Shaping a nanobody against a DUF2187 domain-containing protein

The surface this nanobody covers is a patch of strands, bordered by loops and a bit of helix, on a DUF2187 domain-containing protein from Vagococcus. All the structures and binding effects we will discuss are computed, and none is measured.

Here is the target, which may be one domain of the full protein: MIGVNKDNVELGEKYNCKTSLLEREFSGTIIAKYENTCIVELLSCAFEDSQKALEYNNRFVIGFNDLA

And here is the starting nanobody, 126 residues long: QVQLVESGGGLVQAGDSLRLSCAASGRTSGLIATGWFRQALGKEREFVAVIDSRSGSTYYTDSVKGRFTISRDNAKNTVYLQMNSLKPEDTAVYYCARSTVAAGDHYYDPEIYNYWGQGTQVTVSS

Modelled complex:
């Protein structure tokens, strides 16, 4: 099984994302890609995370291992 | 749209203290994290400390833990780095950087920071 990594992550593509900053996983799109991480713009999240996500500008630094 | 100005650097003796300031101006409402990085002559820029503006959480590189303290004054849009018990190996240009994205566990990566100051020199003589 080939996991998500820098070489197979594409800008504009949608992924399910994990972050310690939110209670649940969220869905977002890749807006920037770096060596070990990417910037994800949130598309949707659990209701209980919506206010926290807004406070973080709906943009998160996500490591490639936290994408699915 | 955001300007960052570092101040407080200088030449000091080993064991002295300095306080660096990072003042932000412009459209500062979207800033999430403030980090301090440093670069010694001939070396790569390295992470020093970060404070998250939402949670107040702080993180430090191991070599400065217990000696450096990062703090903020929201009324002045200013973040401080209190540097105590300075050592010659702390000699570097210190840069502040700010981000508009939530870094989580990735605070050490300079690529996630959107705005950078010009740097302030800290020189610690033995």
């Amino acid at each position: 099984m080939i996991g998500v990594n820098k070489d197979n992550v594409e800008l504009g593509e949608k992924y399910n994302c994990k972050t310690s900053l939110l209670e649940r996983e969220f869905s977002g799109t890749i807006i920037a890609k770096y060596e070990n991480t990417c910037i994800v713009e949130l598309l949707s999240c659990a209701f209980e995370d919506s206010q926290k996500a807004l406070e973080y500008n709906n943009r998160f630094v996500i490591g490639f291992n936290d994408l699915a | 749209q955001v300007q960052l100005v570092e101040s407080g650097g200088g030449l000091v003796q080993a064991g002295d203290s300095l306080r660096l300031s990072c003042a932000a101006s412009g459209r500062t409402s979207g800033l999430i994290a403030t980090g301090w990085f440093r670069q010694a002559l001939g070396k790569e820029r390295e992470f020093v400390a970060v404070i998250d503006s939402r949670s107040g959480s702080t993180y430090y590189t191991d070599s400065v833990k217990g000696r450096f303290t990062i703090s903020r004054d929201n009324a002045k849009n200013t973040v401080y780095l209190q540097m105590n018990s300075l050592k010659p190996e702390d000699t570097a240009v210190y840069y502040c950087a700010r981000s508009t994205v939530a870094a989580g566990d990735h605070y050490y990566d300079p690529e996630i920071y959107n705005y950078w100051g010009q740097g302030t020199q800290v020189t610690v003589s033995s």

We number residues sequentially along each chain, without an antibody numbering scheme. The target's strands present I39 and the stretch from R59 to I62. Its helix supplies E55 and Y56, and its loops add Y34 through T37, N57, G63 and D66. The nanobody's CDR1 and CDR2 loops sit near the helix, while CDR3 lies along the strands. At each step we make an edit to the current lead, the best design so far, and compare the two.

We begin in CDR3 with E111T, and predicted binding is reduced. The binder's glutamate rests against the target's Y34, but with threonine there is no reliable model of the complex. A short, branched side chain may lack the reach this spot needs. The glutamate stays.

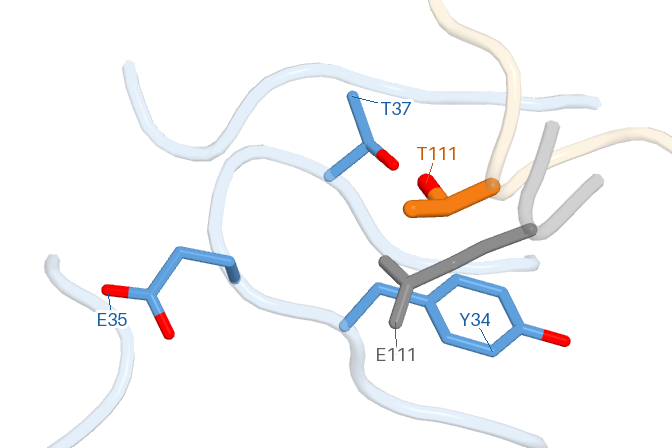
E111T near the target's Y34, E35 and T37, with the old side chain in gray, the new one in orange and target residues in blue. Throughout, dashed lines are the polar contacts of just the one model drawn; a bond that most other predictions lack is treated as absent in the text.

Next door we try I112M, which likely loses on binding against the current lead. The binder's isoleucine leans on the target's V61, and the methionine version cannot be placed with confidence. Both side chains are hydrophobic, so perhaps the firmer, branched shape matters. We keep isoleucine.

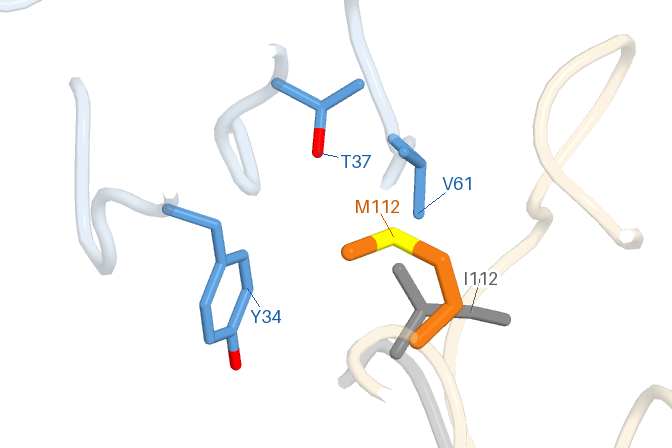
I112M beside the target's Y34, T37 and V61.

Where G30Y is made, in CDR1, the binder's predicted affinity is about the same. Glycine and tyrosine both hydrogen-bond to the target's N57 through their backbone, which needs no particular side chain. The ring finds no partner of its own, and we leave the edit behind.

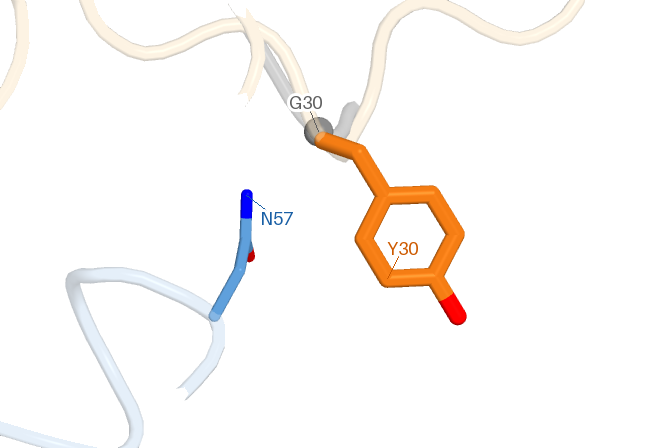
G30Y next to the target's N57.

In CDR2 we make D52N, and computed binding goes down. The binder's aspartate only grazes the target's Y56, and asparagine leaves the binding position uncertain. So light a contact does not explain the loss, though the charge might help organize the loop. Aspartate remains.

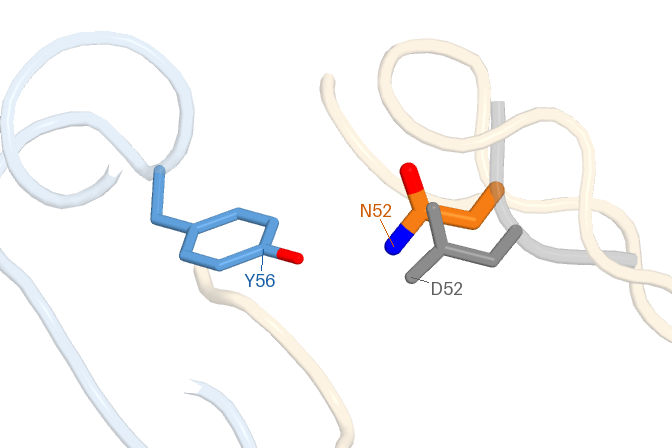
D52N close to the target's Y56.

Back in CDR3, A102I is predicted to lose to the current lead. The binder's alanine nestles against the target's Y56 and F60, while its backbone hydrogen-bonds to the backbone of R59 and V61, much as neighboring strands pair in a sheet. Isoleucine yields no trustworthy complex. Its bulk may hold the backbones too far apart, and we keep alanine.

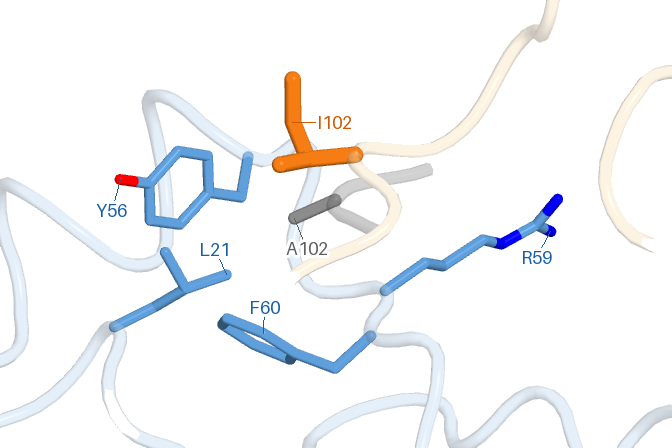
A102I among the target's L21, Y56, R59 and F60.

With H106Y, the modelled affinity climbs. The binder's histidine lies against the target's T37 and V61 and hydrogen-bonds to the backbone of G63. Tyrosine preserves all of this and also presses against G63. The inference is that a larger ring covers more surface while still offering a polar tip. This design becomes the current lead.

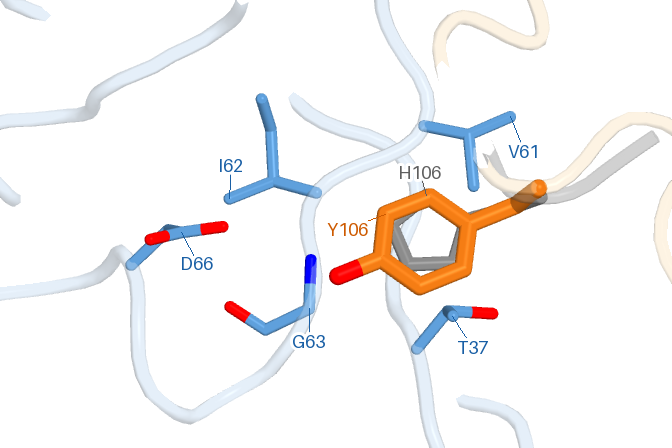
H106Y with the target's T37, V61, I62, G63 and D66.

Now we make V101Y, and predicted binding improves by a large margin. The binder's valine touches the target's I39, R59 and V61, whereas tyrosine touches only I39 and R59. The gain therefore does not come from reaching more residues. A flat ring may fit especially well against the isoleucine and the long arginine side chain. We carry Y101 forward alongside Y106.

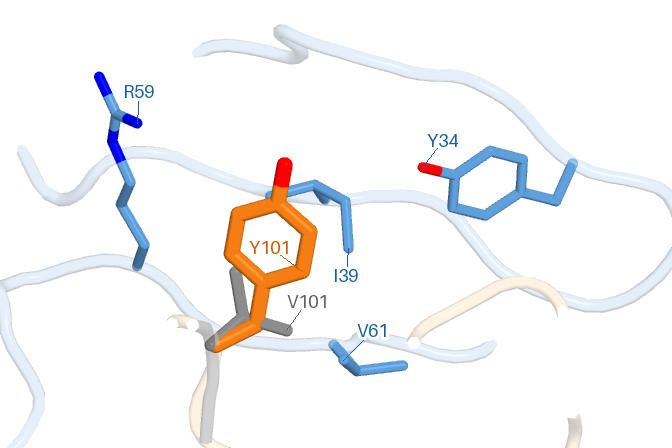
V101Y with the target's Y34, I39, R59 and V61.

Set against this lead, I112Q likely loses a great deal of binding. Glutamine still touches the target's V61, as isoleucine does, and adds a hydrogen bond to T37. But a polar group must give up water to enter an interface, and the new bond may not repay that cost beside a hydrophobic valine. The edit is dropped.

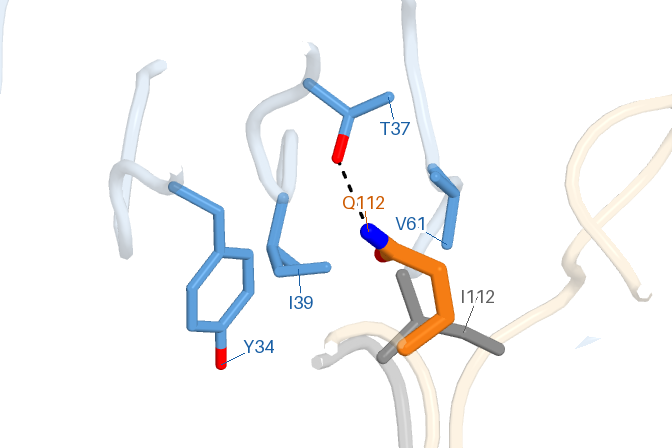
I112Q facing the target's Y34, T37, I39 and V61.

Put in I112W, and the expected affinity slips. Tryptophan retains the contact with the target's V61 and extends to Y34. Elsewhere, the binder's D105 and Y106 gain hydrogen bonds to the target's S20 and D66, respectively. These additions do not account for a loss, though the large ring may be an awkward fit. Isoleucine stays.

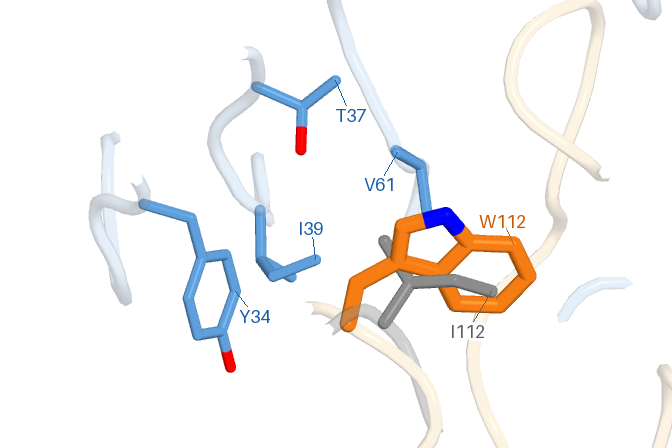
I112W alongside the target's Y34, T37, I39 and V61.

After I112Y, computed binding is sharply reduced. In place of isoleucine's contact with the target's V61, we get no dependable arrangement of the two proteins. Tyrosine is both bulkier and more polar, and either property could be the trouble. The lead is unchanged.

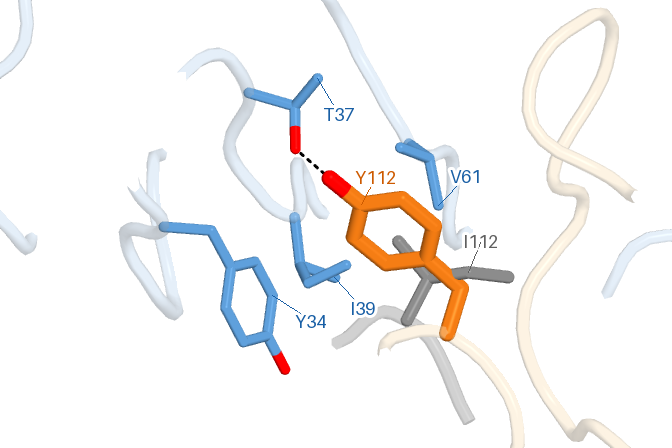
I112Y near the target's Y34, T37, I39 and V61.

Against the current lead, I112D is predicted to lose heavily. Like glutamine, aspartate keeps touching the target's V61 and hydrogen-bonds to T37. The binder's Y101 also picks up the target's V61, and its Y106 bonds to D66. A plausible reading is that partly burying a charge costs more than these contacts return, and we discard the edit.

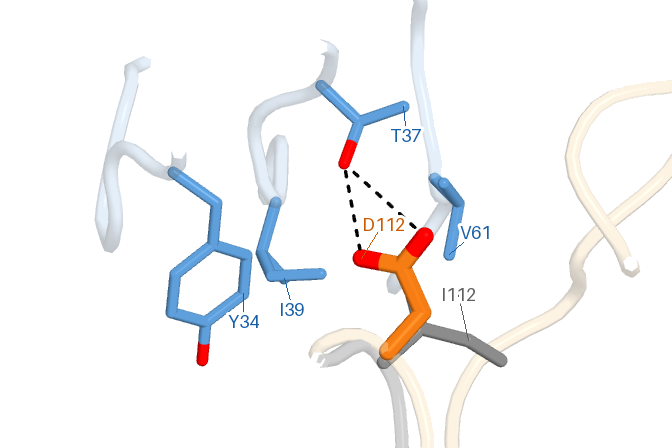
I112D beside the target's Y34, T37, I39 and V61.

Where Y101N is made, the modelled affinity falls steeply. The binder's tyrosine lies on the target's I39 and R59, and the smaller asparagine holds only I39. The binder's D105 gains a hydrogen bond to the target's S20, and its Y106 reaches I62, but these apparently cannot replace the ring against the arginine. We keep tyrosine.

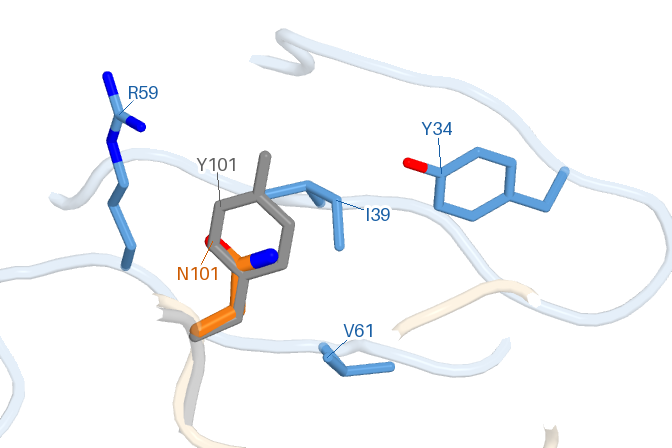
Y101N with the target's Y34, I39, R59 and V61.

We return to A102I, now with both new tyrosines present, and predicted binding is much reduced. Alanine still fits against the target's Y56 and F60 and pairs its backbone with R59 and V61, and isoleucine again gives no credible placement. Seeing a loss in both settings supports the idea that space is tight here. Alanine remains.

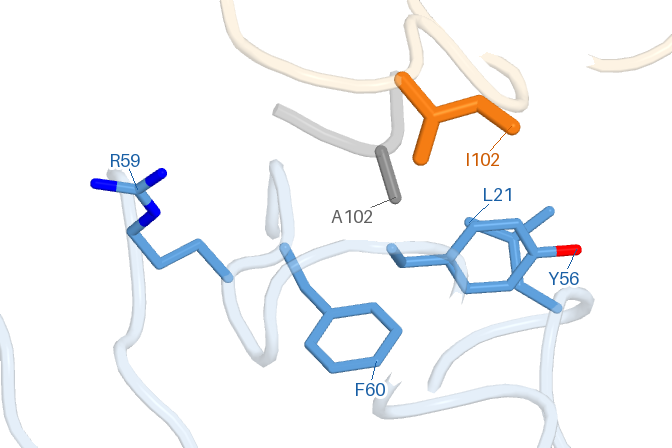
A102I surrounded by the target's L21, Y56, R59 and F60.

Compared with the current lead, Y101W likely loses by a wide margin. Tryptophan keeps tyrosine's contacts with the target's I39 and R59 and spreads onto Y34 and V61. The binder's D105 and Y106 gain contacts too, while its I32 lets go of the target's N57. The broader footprint does not explain the result, though an oversized ring might shift how the nanobody sits. Tyrosine stays.

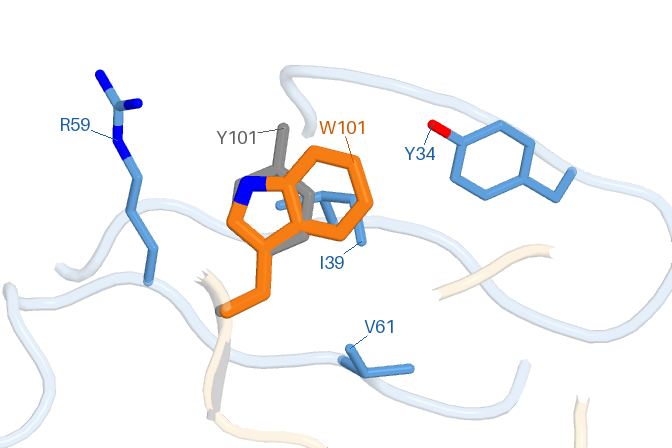
Y101W amid the target's Y34, I39, R59 and V61.

With I112E, the computed affinity drops a long way. A charged glutamate replaces the isoleucine lying on the target's V61, and the complex can no longer be modelled convincingly. Together with glutamine and aspartate, this suggests that the site disfavors polar side chains. We set the edit aside.

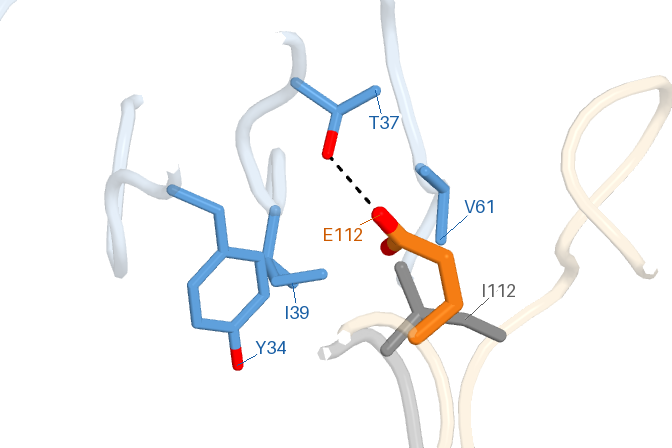
I112E close to the target's Y34, T37, I39 and V61.

Following Y101I, predicted binding is greatly reduced. Isoleucine touches the target's I39 and R59, as tyrosine does, and adds F60, while the binder's I32 loses the target's N57. Simply touching the arginine is evidently not enough. With valine, asparagine, tryptophan and isoleucine all behind, the likely explanation is tyrosine's particular size and shape, perhaps with help from its hydroxyl. We retain it.

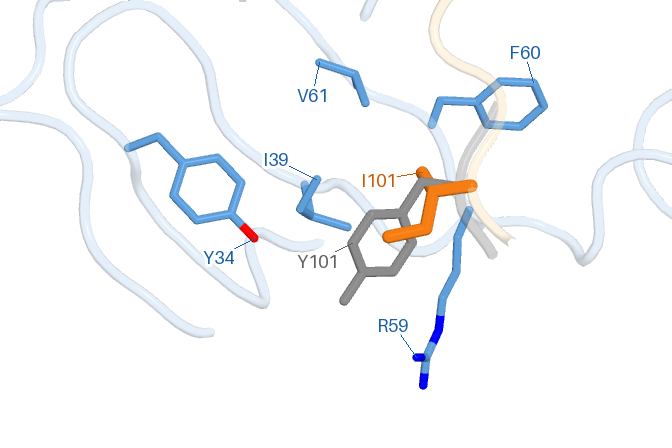
Y101I with the target's Y34, I39, R59, F60 and V61.

Against the current lead, D109Y, also in CDR3, likely wins on binding. The binder's aspartate only brushes the target's T37, whereas tyrosine settles onto N36 and T37. The wider interface adjusts as well. The binder's D52 now lies against the target's Y56 and hydrogen-bonds to it, and its D105 bonds to S20. Meanwhile the binder's I32 and T100 lose the target's N57, and its E111 loses a bond to the backbone of E35. The benefit may come from the ring covering the loop, from these shifts, or from both. We adopt the edit.

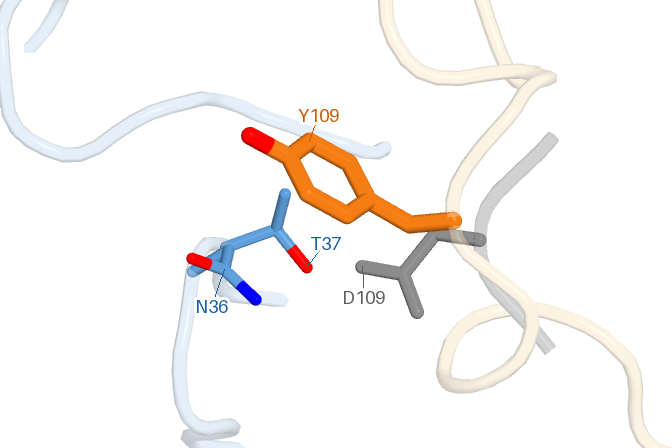
D109Y next to the target's N36 and T37.

Where Y106V is made, the expected affinity slips. In the current lead, the binder's tyrosine spans the target's T37, V61, I62 and G63, with hydrogen bonds to the G63 backbone and to D66. Valine keeps only T37 and V61. The binder's Y101, A102 and D105 make new contacts, but its G30 loses the target's N57, and its D52 and R54 no longer lie against Y56. Since histidine also trails tyrosine here, length and a polar tip probably both matter. Tyrosine stays.

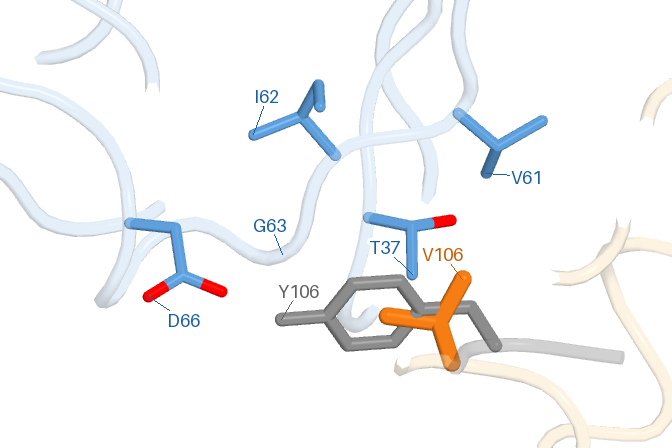
Y106V with the target's T37, V61, I62, G63 and D66.

The best design overall carries V101Y, H106Y and D109Y. It is predicted to bind far better than the starting nanobody, and its interface is modelled with confidence.

Here is its sequence: QVQLVESGGGLVQAGDSLRLSCAASGRTSGLIATGWFRQALGKEREFVAVIDSRSGSTYYTDSVKGRFTISRDNAKNTVYLQMNSLKPEDTAVYYCARSTYAAGDYYYYPEIYNYWGQGTQVTVSS

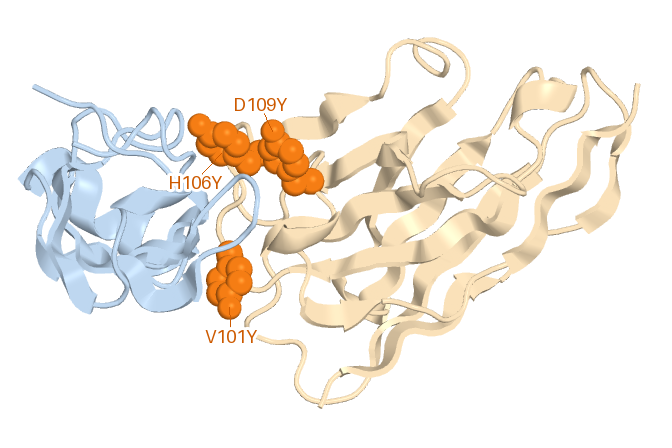
The whole final complex, with the target in pale blue, the binder in pale orange and the side chains that differ from the start as orange spheres.

So what does this target want? The predictions favor a CDR3 that pairs its backbone with the target's R59 and V61, with a small alanine at binder position 102 tucked against Y56 and F60. Around that anchor they favor tyrosines. The binder's Y101, which brings the largest predicted gain, lies on the target's I39 and R59. Its Y106 reaches across V61 to G63 and D66, and its Y109 covers N36 and T37.

They also favor keeping isoleucine at binder position 112, against the target's V61, and glutamate at 111, which in the final model touches Y34 and hydrogen-bonds to N36 and T37. On the helix side, the binder's I32, D52 and R54 gather around the target's Y56, and at 52 aspartate is preferred to asparagine. Binder position 30 works through its backbone and appears to gain nothing from a ring.

The changes to avoid, by these predictions, are added bulk at binder position 102, shorter side chains at 106 or 111, and polar, aromatic or more flexible replacements at 112. At 101, both smaller residues and the larger tryptophan fall well short of tyrosine. Several of the designs predicted to be weaker gain contacts, so the fit of a side chain seems to matter more here than how many neighbors it touches.